Biochemist: An aromatic ring in a loop near the target's C terminus, a phenylalanine, lies at this site on TsaE, a tRNA threonylcarbamoyladenosine biosynthesis protein from an Elusimicrobiota bacterium. How does our 64-residue minibinder meet it?

The target sequence is: MPPRRFTSRSEQKTMALAKKILDICMTKNIRLILLSGNLGSGKTVFVRGLAKAMGVKRPVKSPSFVLIQEYQGAKANLVHADLYRLDKAPDLEGIGLSEYLENPKNIVAIEWAEKLPPAWPIPAKTLTLSFHPGRTNNRRVIHIKTFPLLISKV

The starting binder is: MSEKLERVLQQIYTQIVLFGVDPSDKKAVKEISKAHNVDEKEVKKLWKRVAKFVKEEEKEEEED

The two are predicted to dock like this:
């Protein structure tokens, strides 16, 4: 199971968490990672860490104008969405986000996931990460949440 | 557990933890019911179950 809480003191620590999260996603067939938190909270650094762990060769940049960028990795693809500029839910059909999730080779990481329409269909196996400031400027507290834990008890 | 049920539970969980949606939100219940073709009564029942899990999860985080 992933840790519920992770304190990061640096970009390198945030990227190390991304490697651990990727391993869990591959093992448990989790293909959707929802990222929330304020500007500068470390979400894009986390996505760069995912890309590095996946063997992505080209630089990862925020896809703000185009909303979605696809990166080919060694065993899986990274689909990086940044919804910062999204005003309305209808644009999801136009950008093809759901189609990316249908491809089992894709791991989809969504920044500003709180902008998704509430009714948008979400795969059963999802990780939600929320990024919070820590006590000092260099620290971040990352909360990691997933639901499958309740199901395993039954 | 069926994959349909797991998807409904995951979506309710995300509504609570990501969007902060209250279980009494009739719009959210109706939208999930339509999206997954599940009766609203059943969605409300599942929502109460998931909300209890989230509350226990939050209590554990505060103790850390």
């Amino acid at each position: 199971m992933p840790p519920r809480r992770f304190t990061s003191r640096s970009e390198q620590k945030t990227m190390a968490l991304a490697k651990k999260i990727l391993d869990i996603c591959m093992t448990k067939n989790i293909r959707l990672i929802l990222l929330s938190g304020n500007l500068g909270s470390g979400k894009t650094v986390f996505v760069r860490g995912l890309a590095k762990a996946m063997g992505v060769k080209r630089p990862v940049k925020s896809p703000s104008f185009v909303l979605i960028q696809e990166y080919q990795g060694a065993k899986a693809n990274l689909v990086h969405a940044d919804l910062y500029r999204l005003d309305k839910a209808p644009d999801l059909e136009g950008i093809g986000l759901s189609e990316y999730l249908e491809n089992p080779k894709n791991i989809v990481a969504i920044e500003w996931a709180e902008k998704l329409p509430p009714a948008w269909p979400i795969p059963a196996k999802t990780l939600t990460l929320s990024f919070h400031p820590g006590r000092t400027n260099n620290r971040r507290v990352i909360h990691i949440k997933t639901f499958p834990l309740l199901i395993s008890k039954v | 557990m069926s994959e349909k049920l797991e998807r409904v539970l995951q979506q309710i969980y995300t509504q609570i933890v990501l969007f902060g949606v209250d279980p009494s939100d009739k719009k959210a219940v109706k939208e999930i019911s339509k999206a997954h073709n599940v009766d609203e009564k059943e969605v409300k029942k599942l929502w109460k179950r998931v909300a209890k899990f989230v509350k226990e999860e939050e209590k554990e985080e505060e103790e850390d």

Structural biologist: That ring is the target's F147, and the binder's L9, Y13, V50 and F53 gather around it. Binder helix 1 also follows the target's loop from L116 to T126, while glutamates on helix 3 pair with the target's R4 and K145. Every structure and every effect on binding here is computed from a model's view of the interface, not measured.

Biochemist: With that design as the template, meaning the best so far, what does Q10F+D64Y do?

Structural biologist: It comes out behind in the prediction. The binder's Q10, in helix 1, lies against the target's A124 and T126, while the terminal D64 only grazes target R5. Phenylalanine adds bulk and cannot hydrogen-bond like an amide, but the variant has no reliable placement, and neither substitution can be singled out.

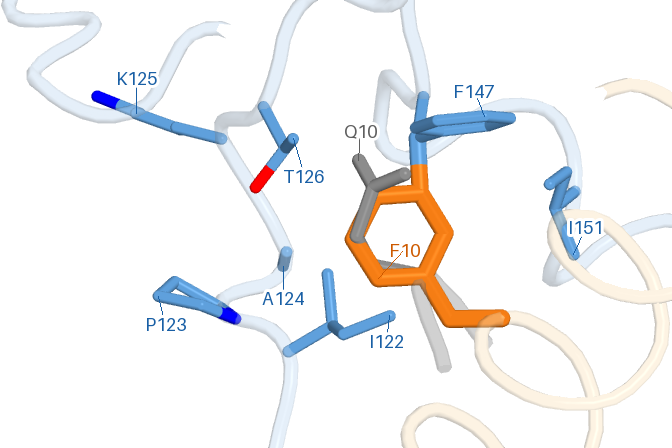
Q10F near the target's A124, T126 and F147, with the old side chain gray, the new one orange and target residues blue. In every panel, a dashed line is a polar contact in that particular model; a bond that most other predictions lack is treated as absent in the text.

Biochemist: How about V50E alone?

Structural biologist: The prediction puts it behind the template. V50, on binder helix 3, rests against the target's F147, and with glutamate the model finds no dependable arrangement. A charge is probably a poor partner for that nonpolar ring.

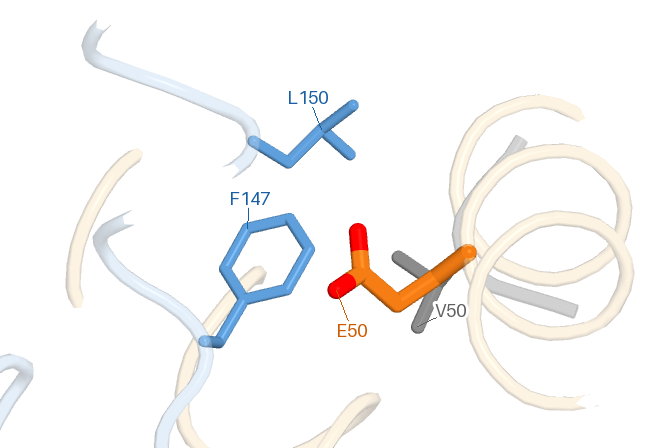
V50E laid onto the template's pose, beside the target's F147 and L150.

Biochemist: And Y13V+F53L?

Structural biologist: This pair also falls behind in the prediction. The binder's Y13 lies along target K145, T146 and F147, and its F53 meets F147 from helix 3. Without those binder rings, the docking becomes uncertain. Reduced coverage of F147 is a plausible cause, though either substitution could be responsible.

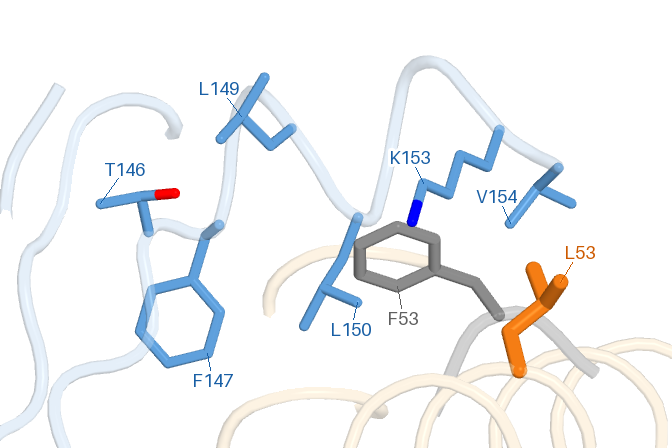
F53L with the target's F147, L149 and L150.

Biochemist: What happens with E6A?

Structural biologist: It comes out far ahead in the prediction and becomes the template. Early in binder helix 1, E6 leans on the target's A124, whereas alanine just brushes A124 and L150. A turn along the helix, Q10 gains hydrogen bonds to the target's T146 and to the backbone of A124 and F147. My inference is that removing a long, charged side chain lets Q10 settle into place.

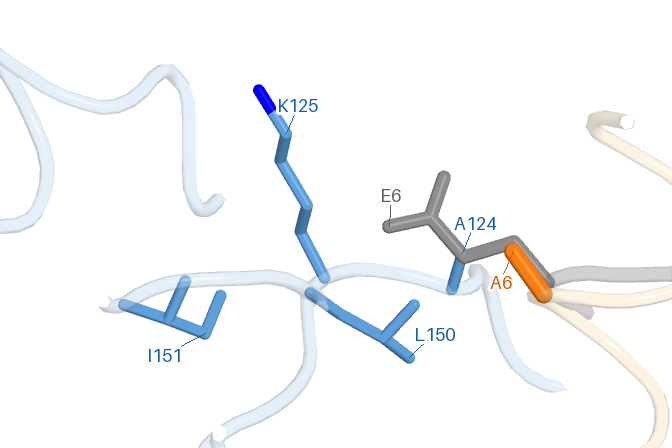
E6A next to the target's A124 and L150.

Biochemist: From there, A6G+F53Q?

Structural biologist: That variant lands behind in the prediction. Glycine keeps alanine's faint contact with target A124 and L150, glutamine still touches target F147 and P148 as F53 does, and the binder's Q10 now also reaches target I122. The contacts don't explain the setback. Glycine may loosen the helix, or a polar amide may suit those nonpolar rings less well.

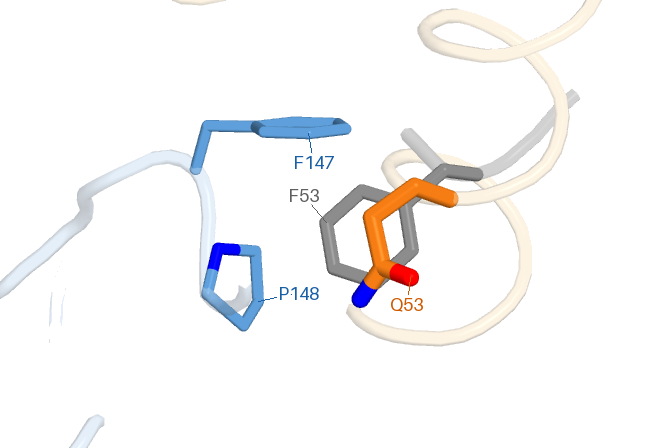
F53Q by the target's F147 and P148.

Biochemist: What about Q10N+V50Y?

Structural biologist: It trails far behind in the prediction. In the template, the binder's Q10 hydrogen-bonds to target T146 and the backbone of A124, T126 and F147, while V50 contacts F147. The variant cannot be placed with confidence. Asparagine may be too short to span that network, and tyrosine may crowd F147, but their effects are confounded.

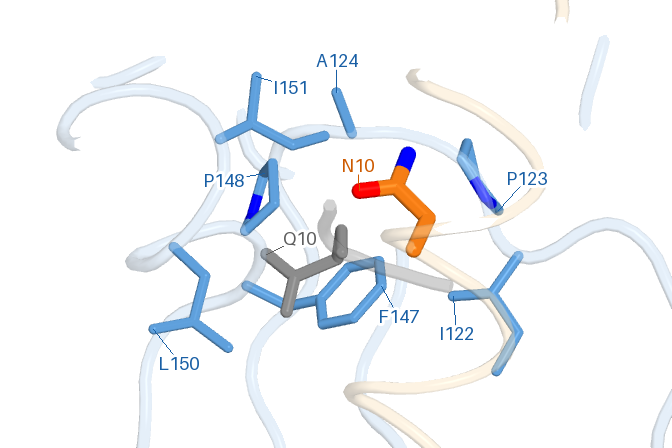
Q10N among the target's I122, A124, F147 and L150.

Biochemist: How does Q10R+F53Y fare?

Structural biologist: The prediction leaves it far behind. Arginine trades glutamine's network for a hydrogen bond to the backbone of target I122, and lies against P123, A124 and F147. Tyrosine sits on target L150 and K153 instead of F147 and P148. The whole binder shifts, its L9 leaving F147 for the target's V154. Arginine lacks glutamine's side-chain acceptor, which may matter, although tyrosine could also drive the move.

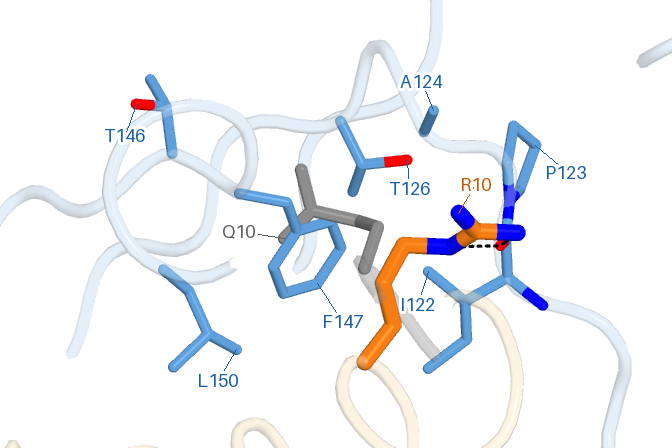
Q10R with the target's I122, P123, A124 and F147.

Biochemist: And A6K+F53I?

Structural biologist: This one too finishes far behind in the prediction, with no trustworthy binding mode. The binder's A6 only skims target A124 and L150, and F53 covers F147 and P148. Lysine restores a long, charged side chain where removing one helps, so I suspect it, but isoleucine is not cleared.

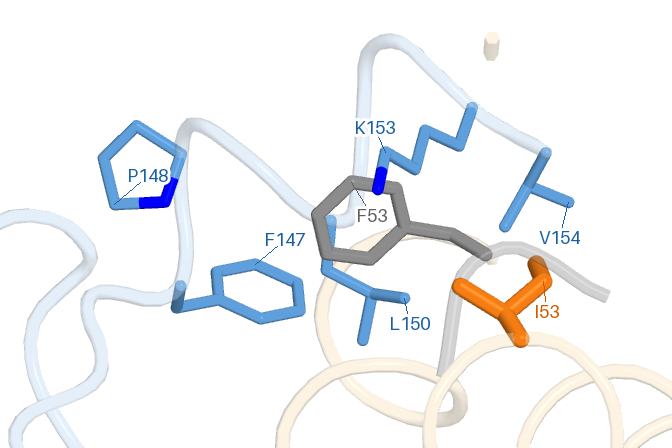
F53I near the target's F147, P148 and L150.

Biochemist: What comes of Y13F+F19L?

Structural biologist: It drops far behind in the prediction. The binder's Y13 runs along target K145 to F147, and F19, farther down helix 1, covers target E114, L116 and P118. Both replacements stay hydrophobic, yet the model cannot settle on a complex. The missing hydroxyl, the missing ring at 19, or both could be the reason.

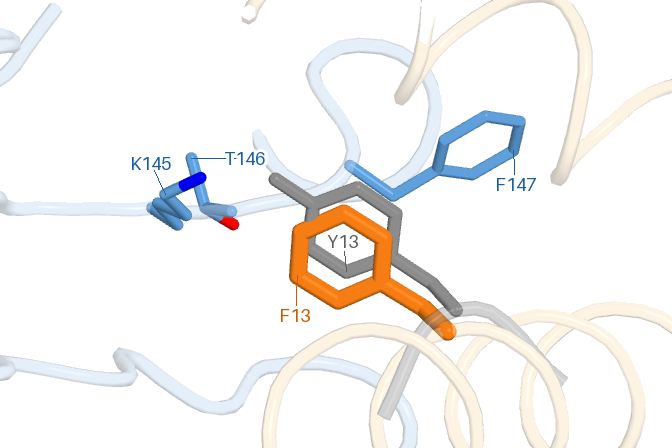
Y13F alongside the target's K145, T146 and F147.

Biochemist: How about F53V+D64Q?

Structural biologist: It moves ahead in the prediction, so both substitutions enter the template. Valine keeps phenylalanine's contacts with target F147 and P148, suggesting that binder position 53 needs no ring. At the binder's tail, glutamine loses aspartate's glancing contact with target R5 and finds no lasting partner. These contacts don't account for the gain, and I can't assign it to either change.

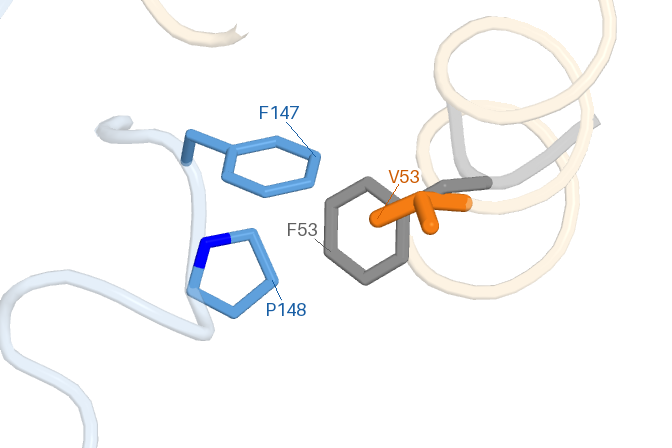
F53V against the target's F147 and P148.

Biochemist: And A35L+H36Y, in helix 2?

Structural biologist: The prediction places that pair ahead, and it is carried forward. The binder's A35 hardly reaches target A119, whereas leucine rests on P121. Its H36 has no stable contact, whereas tyrosine grazes target P121 and I122. The binder's E31 also gains contact with target A119, while R7 loses target P123. More nonpolar cover for this proline-rich loop probably helps, though the credit belongs to the pair.

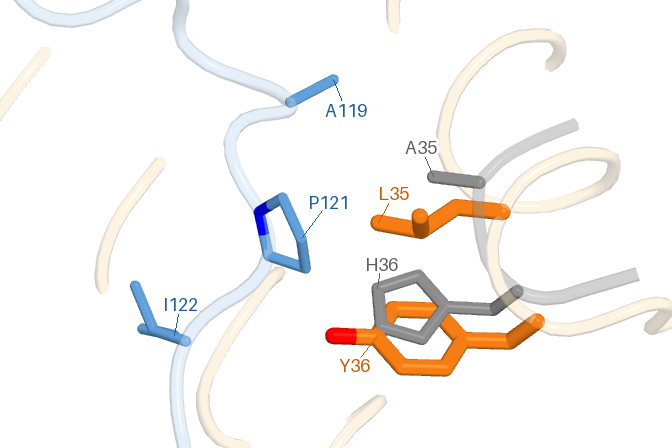
A35L+H36Y by the target's A119, P121 and I122.

Biochemist: What does L18E+E31R do?

Structural biologist: It ends up far behind in the prediction. The binder's L18, in helix 1, nestles among target L34, A113, E114 and T128. Glutamate keeps T128 and hydrogen-bonds to target S36, but sits near the like charge of E114. Arginine at binder position 31 touches target P118 instead of A119, and Q10 loses its hydrogen bonds to target T146 and F147. Repulsion and lost hydrophobic contact at 18 are likely culprits, though arginine may contribute.

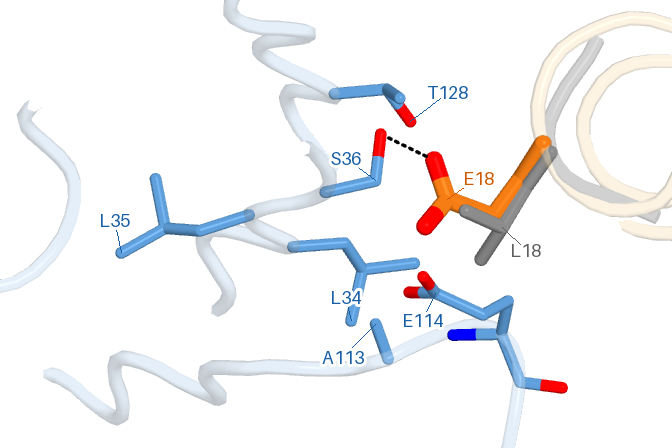
L18E amid the target's L34, S36, A113, E114 and T128.

Biochemist: And Q15R+F19D?

Structural biologist: Predicted binding falls far behind, and no convincing complex emerges. In helix 1, the binder's Q15 touches target P118 and hydrogen-bonds to its backbone, while F19 covers E114, L116 and P118. Aspartate would replace that broad nonpolar face with a charge near E114, a likely mismatch, but arginine's share is unknown.

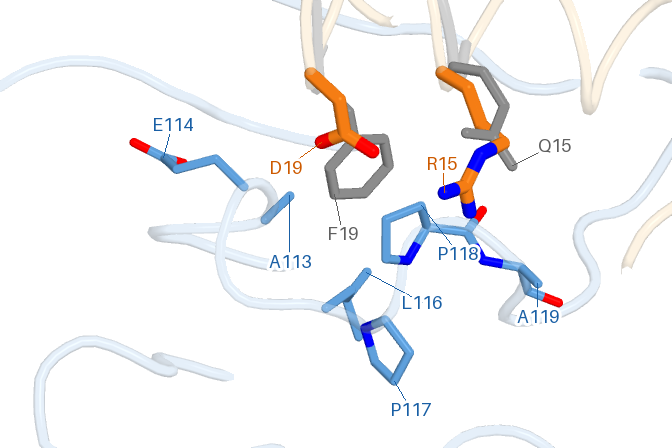
Q15R+F19D laid onto the template's pose, near the target's E114, L116 and P118.

Biochemist: What about Y13G by itself?

Structural biologist: It comes out far behind in the prediction. The binder's tyrosine lines target K145 to F147 and hydrogen-bonds to the backbone of T146, whereas glycine scarcely meets F147. Other contacts go too, including binder L9 with target F147 and Q10's hydrogen bond to T146. New ones, such as binder M1 and A6 with target P148, don't compensate. Tyrosine appears to brace its neighbours, and glycine may also weaken the helix.

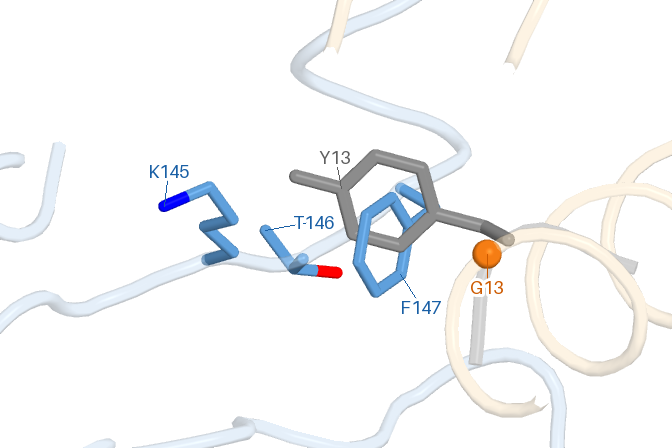
Y13G beside the target's K145, T146 and F147.

Biochemist: How does F19N+D25N compare?

Structural biologist: The prediction has it far behind the template. Asparagine at binder position 19 retains only a light touch on target E114, giving up L116 and P118. The binder shifts, and its Q10 loses target T126. Position 25, in a binder loop, has no persistent target contact before or after, so the lost ring is the likelier cause, though that isn't isolated.

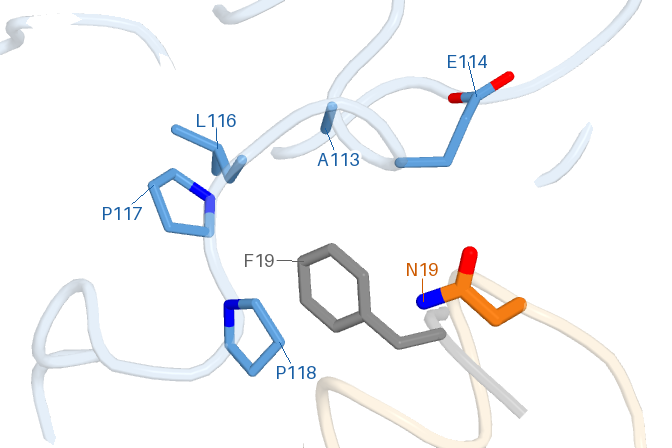
F19N near the target's E114, L116 and P118.

Biochemist: And Q15S?

Structural biologist: It comes out about level in the prediction, and the template stays. Serine loses glutamine's hydrogen bond to the backbone of target P118 and only brushes that residue, while the binder's V21 gains contact with it. That hydrogen bond seems dispensable, or the new contact offsets its loss.

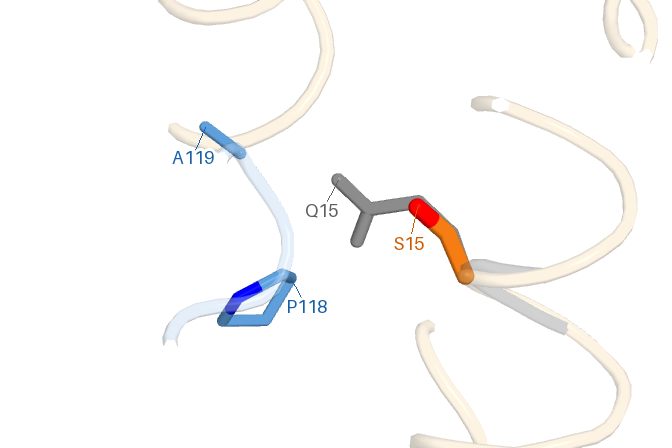
Q15S next to the target's P118 and A119.

Biochemist: Which design is best overall?

Structural biologist: The one carrying E6A+A35L+H36Y+F53V+D64Q. It is far ahead of the start in the prediction, with a confidently modelled interface.

Its sequence is: MSEKLARVLQQIYTQIVLFGVDPSDKKAVKEISKLYNVDEKEVKKLWKRVAKVVKEEEKEEEEQ

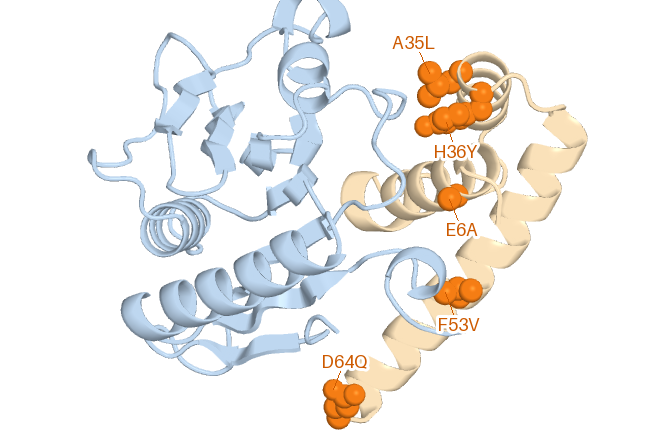
The final complex, with the target pale blue, the binder pale orange and side chains that differ from the start as orange spheres.

Biochemist: So what does this target want from a binder?

Structural biologist: The predictions favor nonpolar side chains around the target's F147: leucine at binder position 9, tyrosine at 13, and valine at 50 and 53. They favor glutamine at 10, hydrogen-bonding to target T146 and nearby backbone, with a small alanine at 6. Along the target's P118 to I122, the binder's R7 and Q11 supply backbone hydrogen bonds, and leucine at 35 with tyrosine at 36 adds cover. Leucine at 18 and phenylalanine at 19 suit the surface around target A113 and L116, while binder E60 keeps a salt bridge to target R4. Position 15 tolerates serine.

The clearest things to avoid, from single substitutions, are glutamate at binder position 6 or 50 and glycine at 13. With less certainty, since the evidence comes from pairs, the predictions also disfavor replacing Q10 or F19, or bringing an acidic side chain close to the target's E114.